User: How does this nanobody sit on its target, a DUF4258 domain-containing protein from Planctomycetota?

Target: MQLFQKLKTLVFEERYVIGQHASERLEERGMMEWQAVVGLANGVLLKERLDAQPNPIIEVSQILEDGTRVKAVWSYLGNSGFAKLVTVHYFDEE

Starting nanobody: QVQLVESGGGLVQAGGSLRLSCAASGSISSINIMGWYRQAPGKQRELVAAIASTGTTLYADSVKGRFTLSRDNAKNTVYLQMNSLKPEDTAVYYCNVRSRGRYWGQGTQVTVSS

Here is the predicted structure of the unmutated complex.
């Protein structure tokens, strides 16, 4: 839970980046960056992976205003102290 | 376009309380974040407390247990109840809304005397 709170704080303070892979997934899905940001705050933590390599991550379930469910992966970049959006998936793509 | 109206700041002695209010008007997404930041002279603006439209809250460690953030979604208004105030809480407090855009109030001064 502490990583989730840390990442939310960083994102609220605009200390985050959108990874190249995440940027491509957002574009493919017609999602805007702001939806991922506010979705983190309003989302449900699915998993916290403190031992993930190269950086610790969280997985968050988010529901968009139109009811669409997505899973976002955010990491903590230890070198810079920034959060990074790593990727986004639709849940209904299974 | 979002406009923010802040109120409730002032001068108070240490150990006292203040309640800040921030009313948001304009085009705000139903999924959003509202909250309060503060900035003391010579320091960077820092998050104090945030509340998601779902009601989930986040507090800075320095204010946990002393400050309570709540929201009235019907009025798009957030309230920061600040108890057990300390001189180190002295700062300009800024309301913030994050939706499609990021919007700031003009700030309200809170001064806590010893």
């Amino acid at each position: 839970m502490q990583l989730f709170q840390k990442l939310k704080t960083l994102v609220f303070e605009e200390r985050y980046v959108i990874g190249q892979h995440a940027s491509e997934r957002l574009e493919e899905r017609g999602m805007m960056e702001w939806q991922a940001v506010v979705g983190l705050a309003n989302g449900v933590l699915l998993k916290e992976r403190l031992d993930a390599q190269p950086n610790p991550i969280i997985e968050v379930s988010q529901i968009l205003e139109d009811g669409t469910r997505v899973k976002a992966v955010w990491s903590y970049l230890g070198n810079s102290g920034f959060a990074k959006l790593v990727t986004v998936h639709y849940f209904d793509e299974e | 376009q979002v406009q923010l109206v802040e109120s409730g700041g002032g001068l108070v002695q240490a150990g006292g309380s203040l309640r800040l209010s921030c009313a948001a008007s304009g085009s705000i997404s139903s999924i959003n974040i509202m909250g309060w930041y503060r900035q003391a002279p010579g320091k960077q603006r820092e998050l104090v407390a945030a509340i998601a439209s779902t009601g989930t809250t986040l507090y800075a460690d320095s204010v946990k247990g002393r400050f309570t953030l709540s929201r009235d979604n019907a009025k798009n208004t957030v309230y920061l109840q600040m108890n057990s105030l300390k001189p180190e809480d002295t700062a300009v407090y800024y309301c913030n809304v994050r939706s499609r855009g990021r919007y700031w109030g003009q700030g309200t001064q809170v001064t806590v005397s010893s």

Reply: The binder's Ile33, Leu47, Ala50 and Leu58 gather around target Phe12. CDR1 and CDR2 hydrogen-bond to target Asn42, while CDR3 reaches target Trp34 and Glu14. Numbering runs sequentially along each chain, without an antibody scheme. All structures and binding effects described here are computed rather than measured.

User: What does changing the binder's alanine 52 to aspartate do?

Reply: It is predicted to destabilize the complex severely. Ala52 in CDR2 nestles against target Ala41 and Asn42, and the mutant cannot be placed reliably. The spot probably lacks room for a larger, charged group.

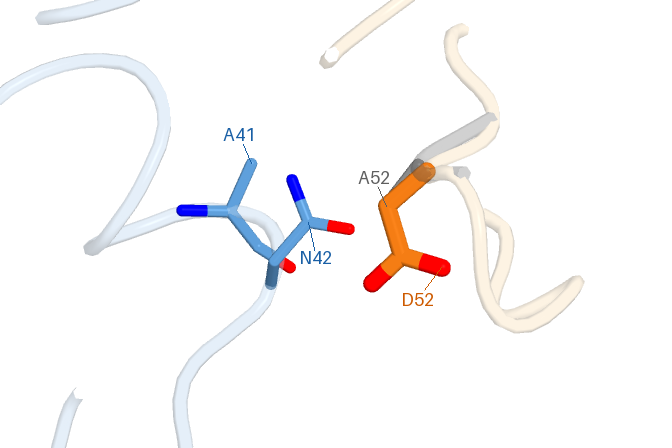
Alanine 52 to aspartate, overlaid on the earlier pose, with the old side chain gray, the new one orange, and target Ala41 and Asn42 blue. Here and below, any dashes link polar atoms that lie close in one sampled model; the text goes by what most predictions agree on, which may be fewer bonds.

User: And arginine 100 to isoleucine?

Reply: Destabilization is predicted. Either side chain lies against target Trp34, though arginine's flat, charged end may suit that ring better. Elsewhere, binder Arg98 gains a salt bridge to target Glu14, and binder Ile31 leaves target Val38.

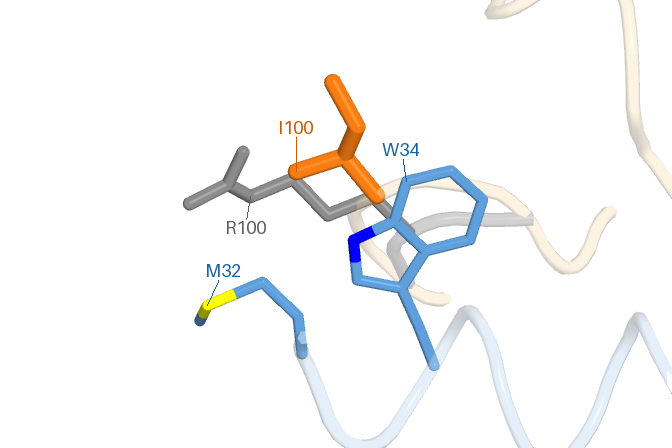
Arginine 100 to isoleucine, beside target Met32 and Trp34.

User: What about serine 53 to threonine with threonine 54 to asparagine?

Reply: The pair is predicted to stabilize the complex, so this mutant becomes the working design. Both CDR2 positions keep their backbone hydrogen bonds to target Asn42, and Asn54 adds a bond to that residue's backbone, although binder Ile31 loses target Val38. The new bond may explain the gain, but neither swap is tested alone.

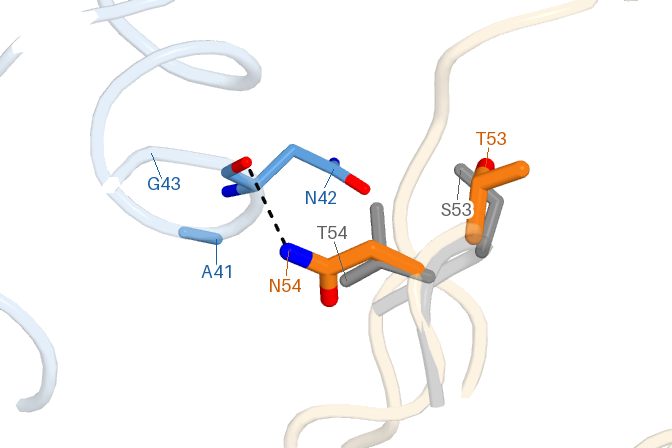
Serine 53 to threonine and threonine 54 to asparagine, near target Ala41, Asn42 and Gly43.

User: How about threonine 53 to isoleucine with threonine 56 to aspartate?

Reply: Together they are predicted to destabilize the complex. Position 53 keeps its backbone bond to target Asn42, and position 56 still only grazes the target. CDR1 changes more: Ser30 and Ile31 lose hydrogen bonds to target Glu65 while Ser29 gains one, which may be a poor trade.

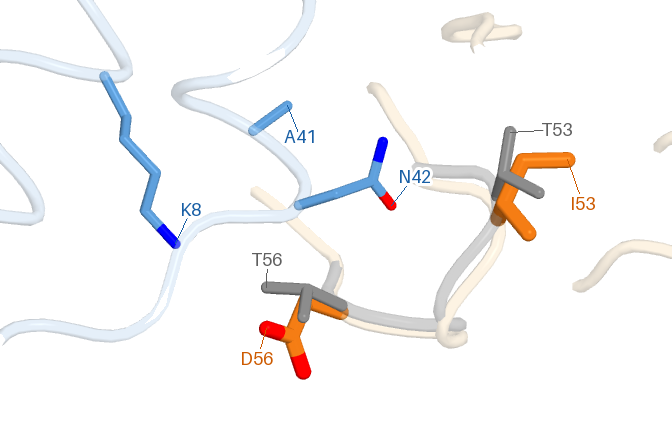
Threonine 53 to isoleucine and threonine 56 to aspartate, with target Lys8, Ala41 and Asn42.

User: And leucine 58 to threonine?

Reply: Predicted stability is essentially unchanged. Leu58 in CDR2 touches target Thr9 and Phe12, whereas the shorter threonine reaches only Thr9. This background tolerates the loss, but the working design keeps leucine.

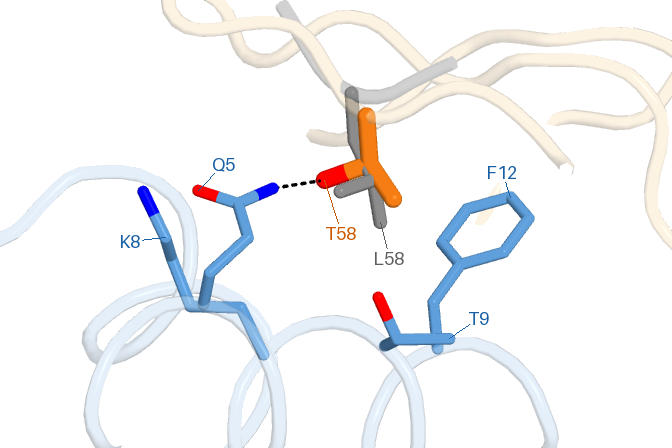
Leucine 58 to threonine, facing target Thr9 and Phe12.

User: What happens with asparagine 54 to tyrosine?

Reply: The swap is predicted to leave the complex about as stable. Tyrosine keeps the packing and its own backbone bond to target Asn42, but loses asparagine's side-chain bond. That bond therefore seems dispensable, or the ring compensates. Asn54 stays.

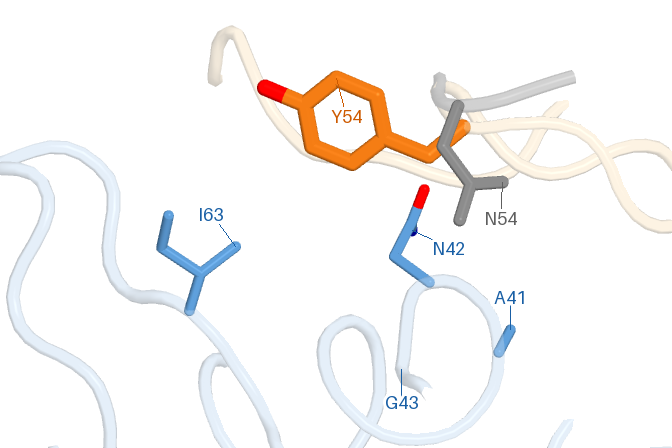
Asparagine 54 to tyrosine, near target Asn42 and Ile63.

User: And isoleucine 33 to glycine?

Reply: A large destabilization is predicted. Ile33 in CDR1 spans target Phe12, Val38 and Ala41, and with glycine no dependable arrangement emerges. Removing the side chain probably leaves a hydrophobic gap and loosens the loop.

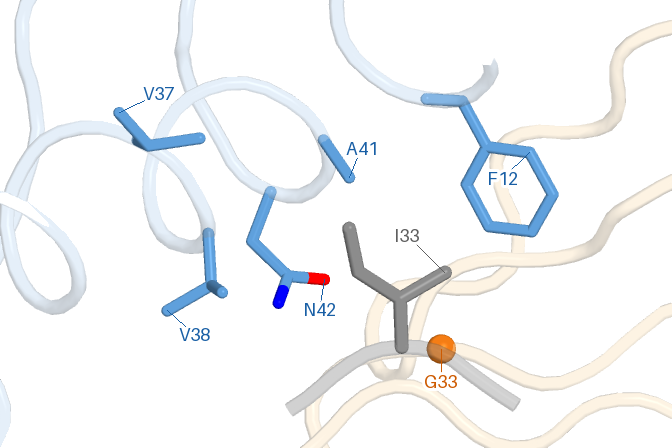
Isoleucine 33 to glycine, among target Phe12, Val38 and Ala41.

User: What about isoleucine 33 to arginine?

Reply: This too is predicted to destabilize the complex greatly, leaving the binder's placement uncertain. Arginine brings length and charge to the same nonpolar patch. Taken with glycine, it suggests that the site needs a moderately sized hydrophobic group.

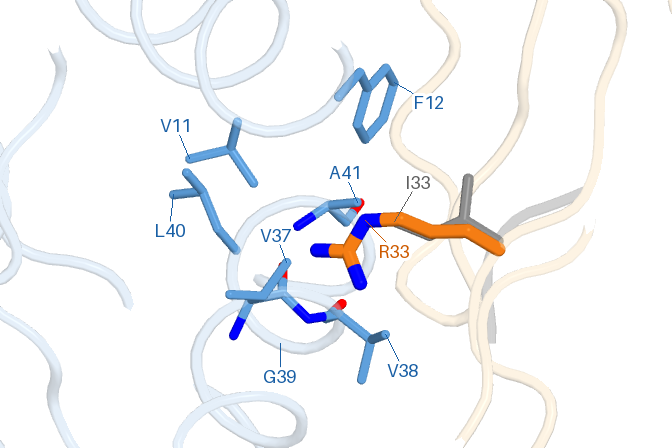
Isoleucine 33 to arginine, overlaid on the earlier pose by target Phe12, Val38 and Ala41.

User: How do leucine 58 to threonine and arginine 98 to lysine fare together?

Reply: They are predicted to destabilize the complex sharply. In the working design, Leu58 touches target Thr9 and Phe12, while Arg98 in CDR3 makes a salt bridge to target Glu14 and a hydrogen bond to target Tyr16. The mutant has no trustworthy docking. Since Thr58 alone is tolerated, the cause appears to be lysine or the combination.

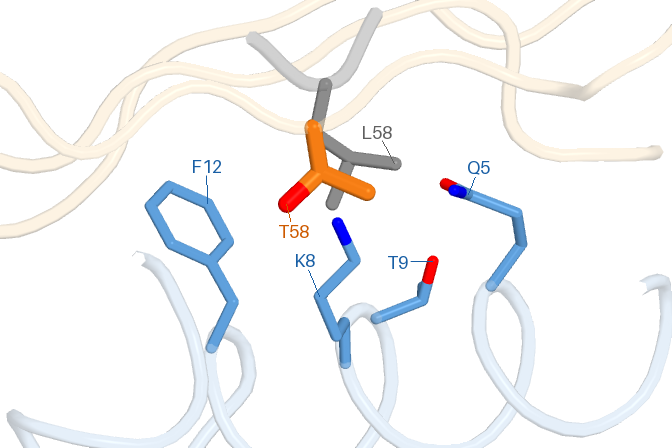
Leucine 58 to threonine, one swap of the pair, by target Thr9 and Phe12.

User: And arginine 98 to tryptophan?

Reply: The prediction is a destabilized complex. Tryptophan gives up the polar bonds to target Glu14 and Tyr16 and lies against target Val11, Tyr16, Val37 and Val38. Binder Ile31 also trades target Glu65 for Ile63, so the bulky ring may disturb CDR1.

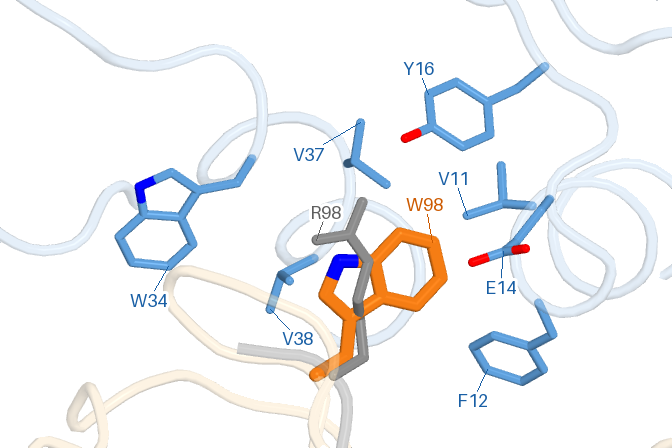
Arginine 98 to tryptophan, among target Val11, Glu14, Tyr16, Val37 and Val38.

User: What about threonine 56 to valine with arginine 100 to serine?

Reply: This mutant is predicted to destabilize the complex. Position 56 still only brushes target Lys8 and Ala41, and position 100 still meets target Trp34, so the contacts offer no clear explanation. Serine may cover the ring less well, but the swaps cannot be separated.

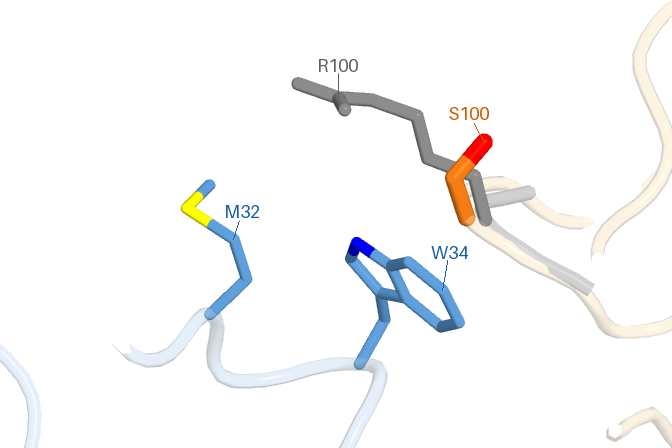
Arginine 100 to serine, beside target Met32 and Trp34.

User: And asparagine 32 to leucine with alanine 52 to arginine?

Reply: Severe destabilization is predicted. Binder Asn32 bonds through its backbone to target Asn42, which binder Ala52 also touches, and the mutant finds no convincing fit. Crowding at position 52 would agree with the aspartate result, though Leu32 may contribute.

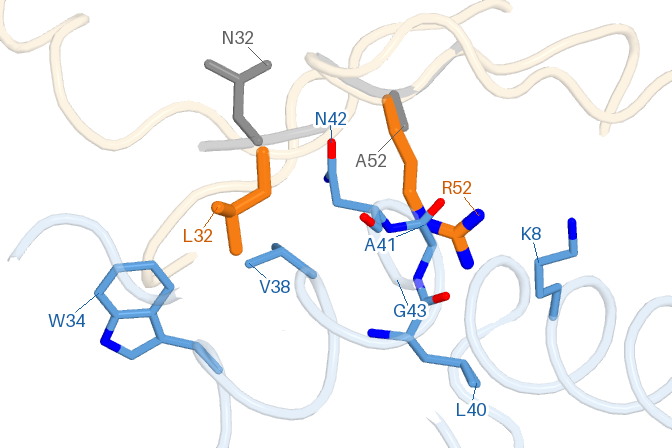
Asparagine 32 to leucine and alanine 52 to arginine, overlaid on the earlier pose near target Ala41 and Asn42.

User: What does arginine 98 to lysine do alone?

Reply: It is predicted to stabilize the complex and joins the working design. Lysine drops the bonds to target Glu14 and Tyr16 and rests against target Val37. Binder Tyr37 switches from hydrogen bonding to packing with target Phe12, while binder Leu58 loses target Thr9 and Phe12. A slim, flexible chain may fit here better than arginine or tryptophan, and the earlier double mutant's setback now points to the combination.

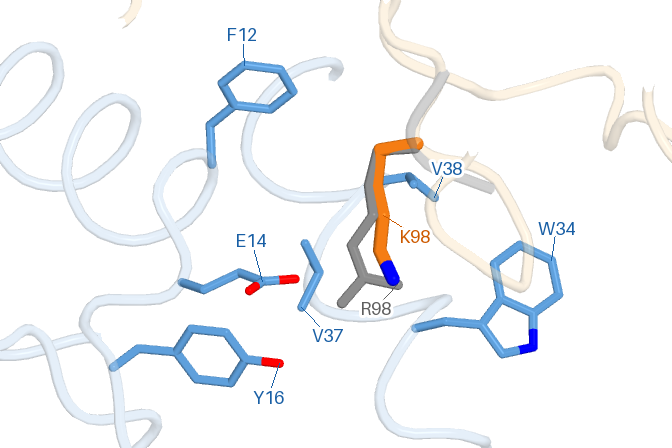
Arginine 98 to lysine, with target Phe12, Glu14, Tyr16 and Val37.

User: And threonine 57 to leucine?

Reply: Stabilization is predicted, and the working design takes this swap too. Either residue only skims target Gln5, so the effect is probably indirect, through the shape of CDR2. Binder Thr56 now leans on target Lys8 and binder Leu58 regains target Phe12, although binder Ile33 loses target Val38.

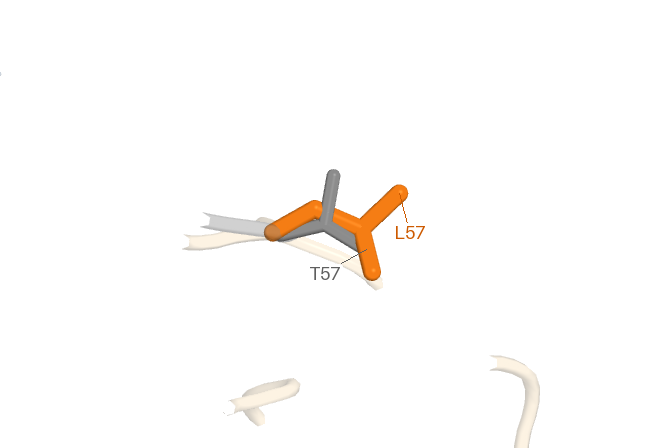
Threonine 57 to leucine, with no target residue close enough to draw.

User: What does leucine 58 to threonine do in this background?

Reply: Here it is predicted to destabilize the complex greatly. Leu58 sits against target Lys8 and Phe12, whereas the mutant docks differently, with Thr58 just grazing target Glu65. Both strongly destabilized Thr58 mutants carry Lys98, suggesting that leucine matters more once Arg98's polar bonds are gone.

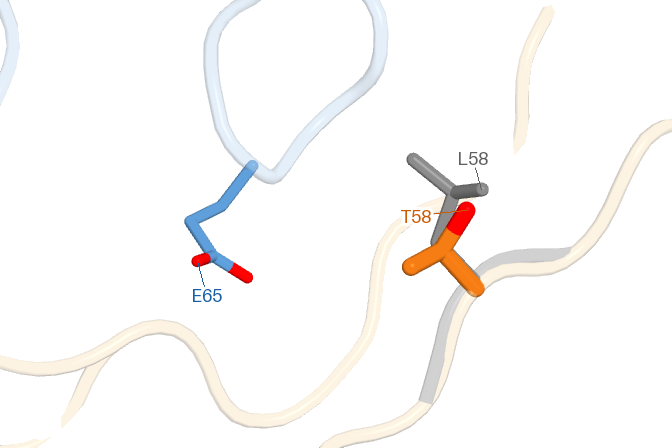
Leucine 58 to threonine, with the old binder overlaid on the new pose near target Glu65.

User: How about isoleucine 31 to arginine?

Reply: The swap is predicted to destabilize the complex heavily. Ile31 in CDR1 fits against target Asn42, Leu64 and Glu65, and the mutant yields no reliable structure of the complex. Despite the nearby glutamate, arginine may be too long and polar for this niche.

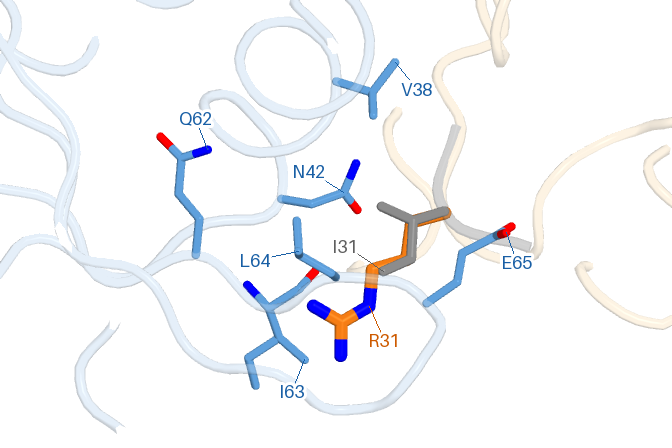
Isoleucine 31 to arginine, overlaid on the earlier pose by target Asn42, Leu64 and Glu65.

User: And arginine 102 to histidine?

Reply: A steep destabilization is predicted. Arg102 in CDR3 hydrogen-bonds to the backbone of target Phe12, forms a salt bridge with target Glu14 and lies against both. With histidine, the binding mode is unresolved. Shorter and mostly uncharged, it probably cannot supply those bonds.

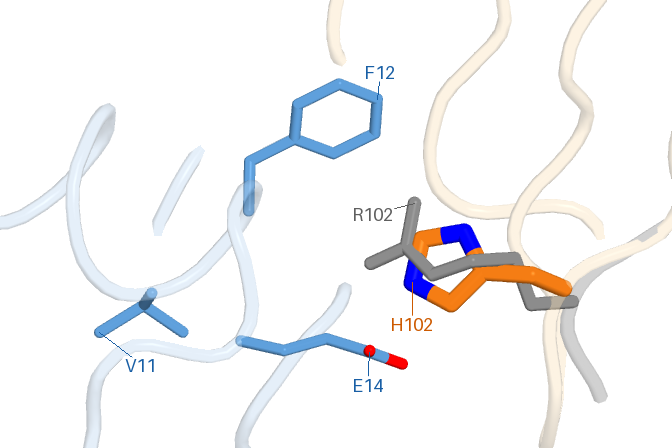
Arginine 102 to histidine, overlaid on the earlier pose by target Val11, Phe12 and Glu14.

User: Which design comes out best?

Reply: The best combines serine 53 to threonine, threonine 54 to asparagine, threonine 57 to leucine and arginine 98 to lysine. Its complex is confidently modelled and predicted to be far more stable than the starting one.

Final nanobody: QVQLVESGGGLVQAGGSLRLSCAASGSISSINIMGWYRQAPGKQRELVAAIATNGTLLYADSVKGRFTLSRDNAKNTVYLQMNSLKPEDTAVYYCNVKSRGRYWGQGTQVTVSS

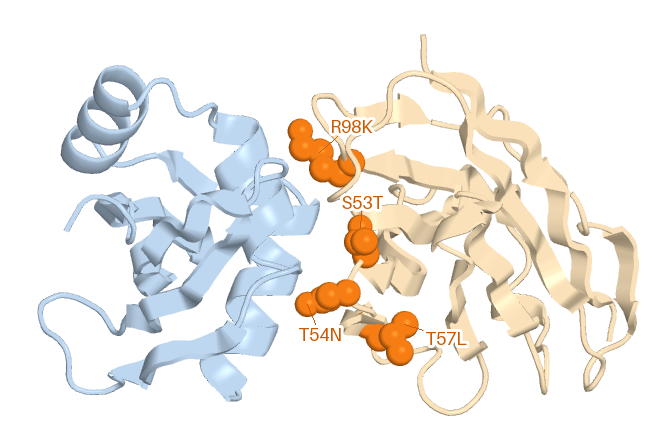
The whole final complex, with the target pale blue, the binder pale orange and the changed side chains as orange spheres.

User: What does this target want from a binder?

Reply: The predictions favor a hydrophobic collar around target Phe12, built from binder Ile33, Tyr37, Leu47, Ala50 and Leu58. Around target Asn42, they favor nonpolar Ile31, small Ala52 and backbone hydrogen bonds from binder positions 32, 53 and 54. Thr53 pairs well with either asparagine or tyrosine at 54, and Leu57 seems to help indirectly. In CDR3, they favor slender Lys98 against target Val37, Arg100 on target Trp34 and positively charged Arg102 at target Glu14.

They argue against charge at binder positions 31, 33 and 52, glycine at 33, tryptophan at 98, shorter replacements for Arg100 or Arg102, and threonine at 58 alongside Lys98. A swap that looks harmless in one background needs checking again in another.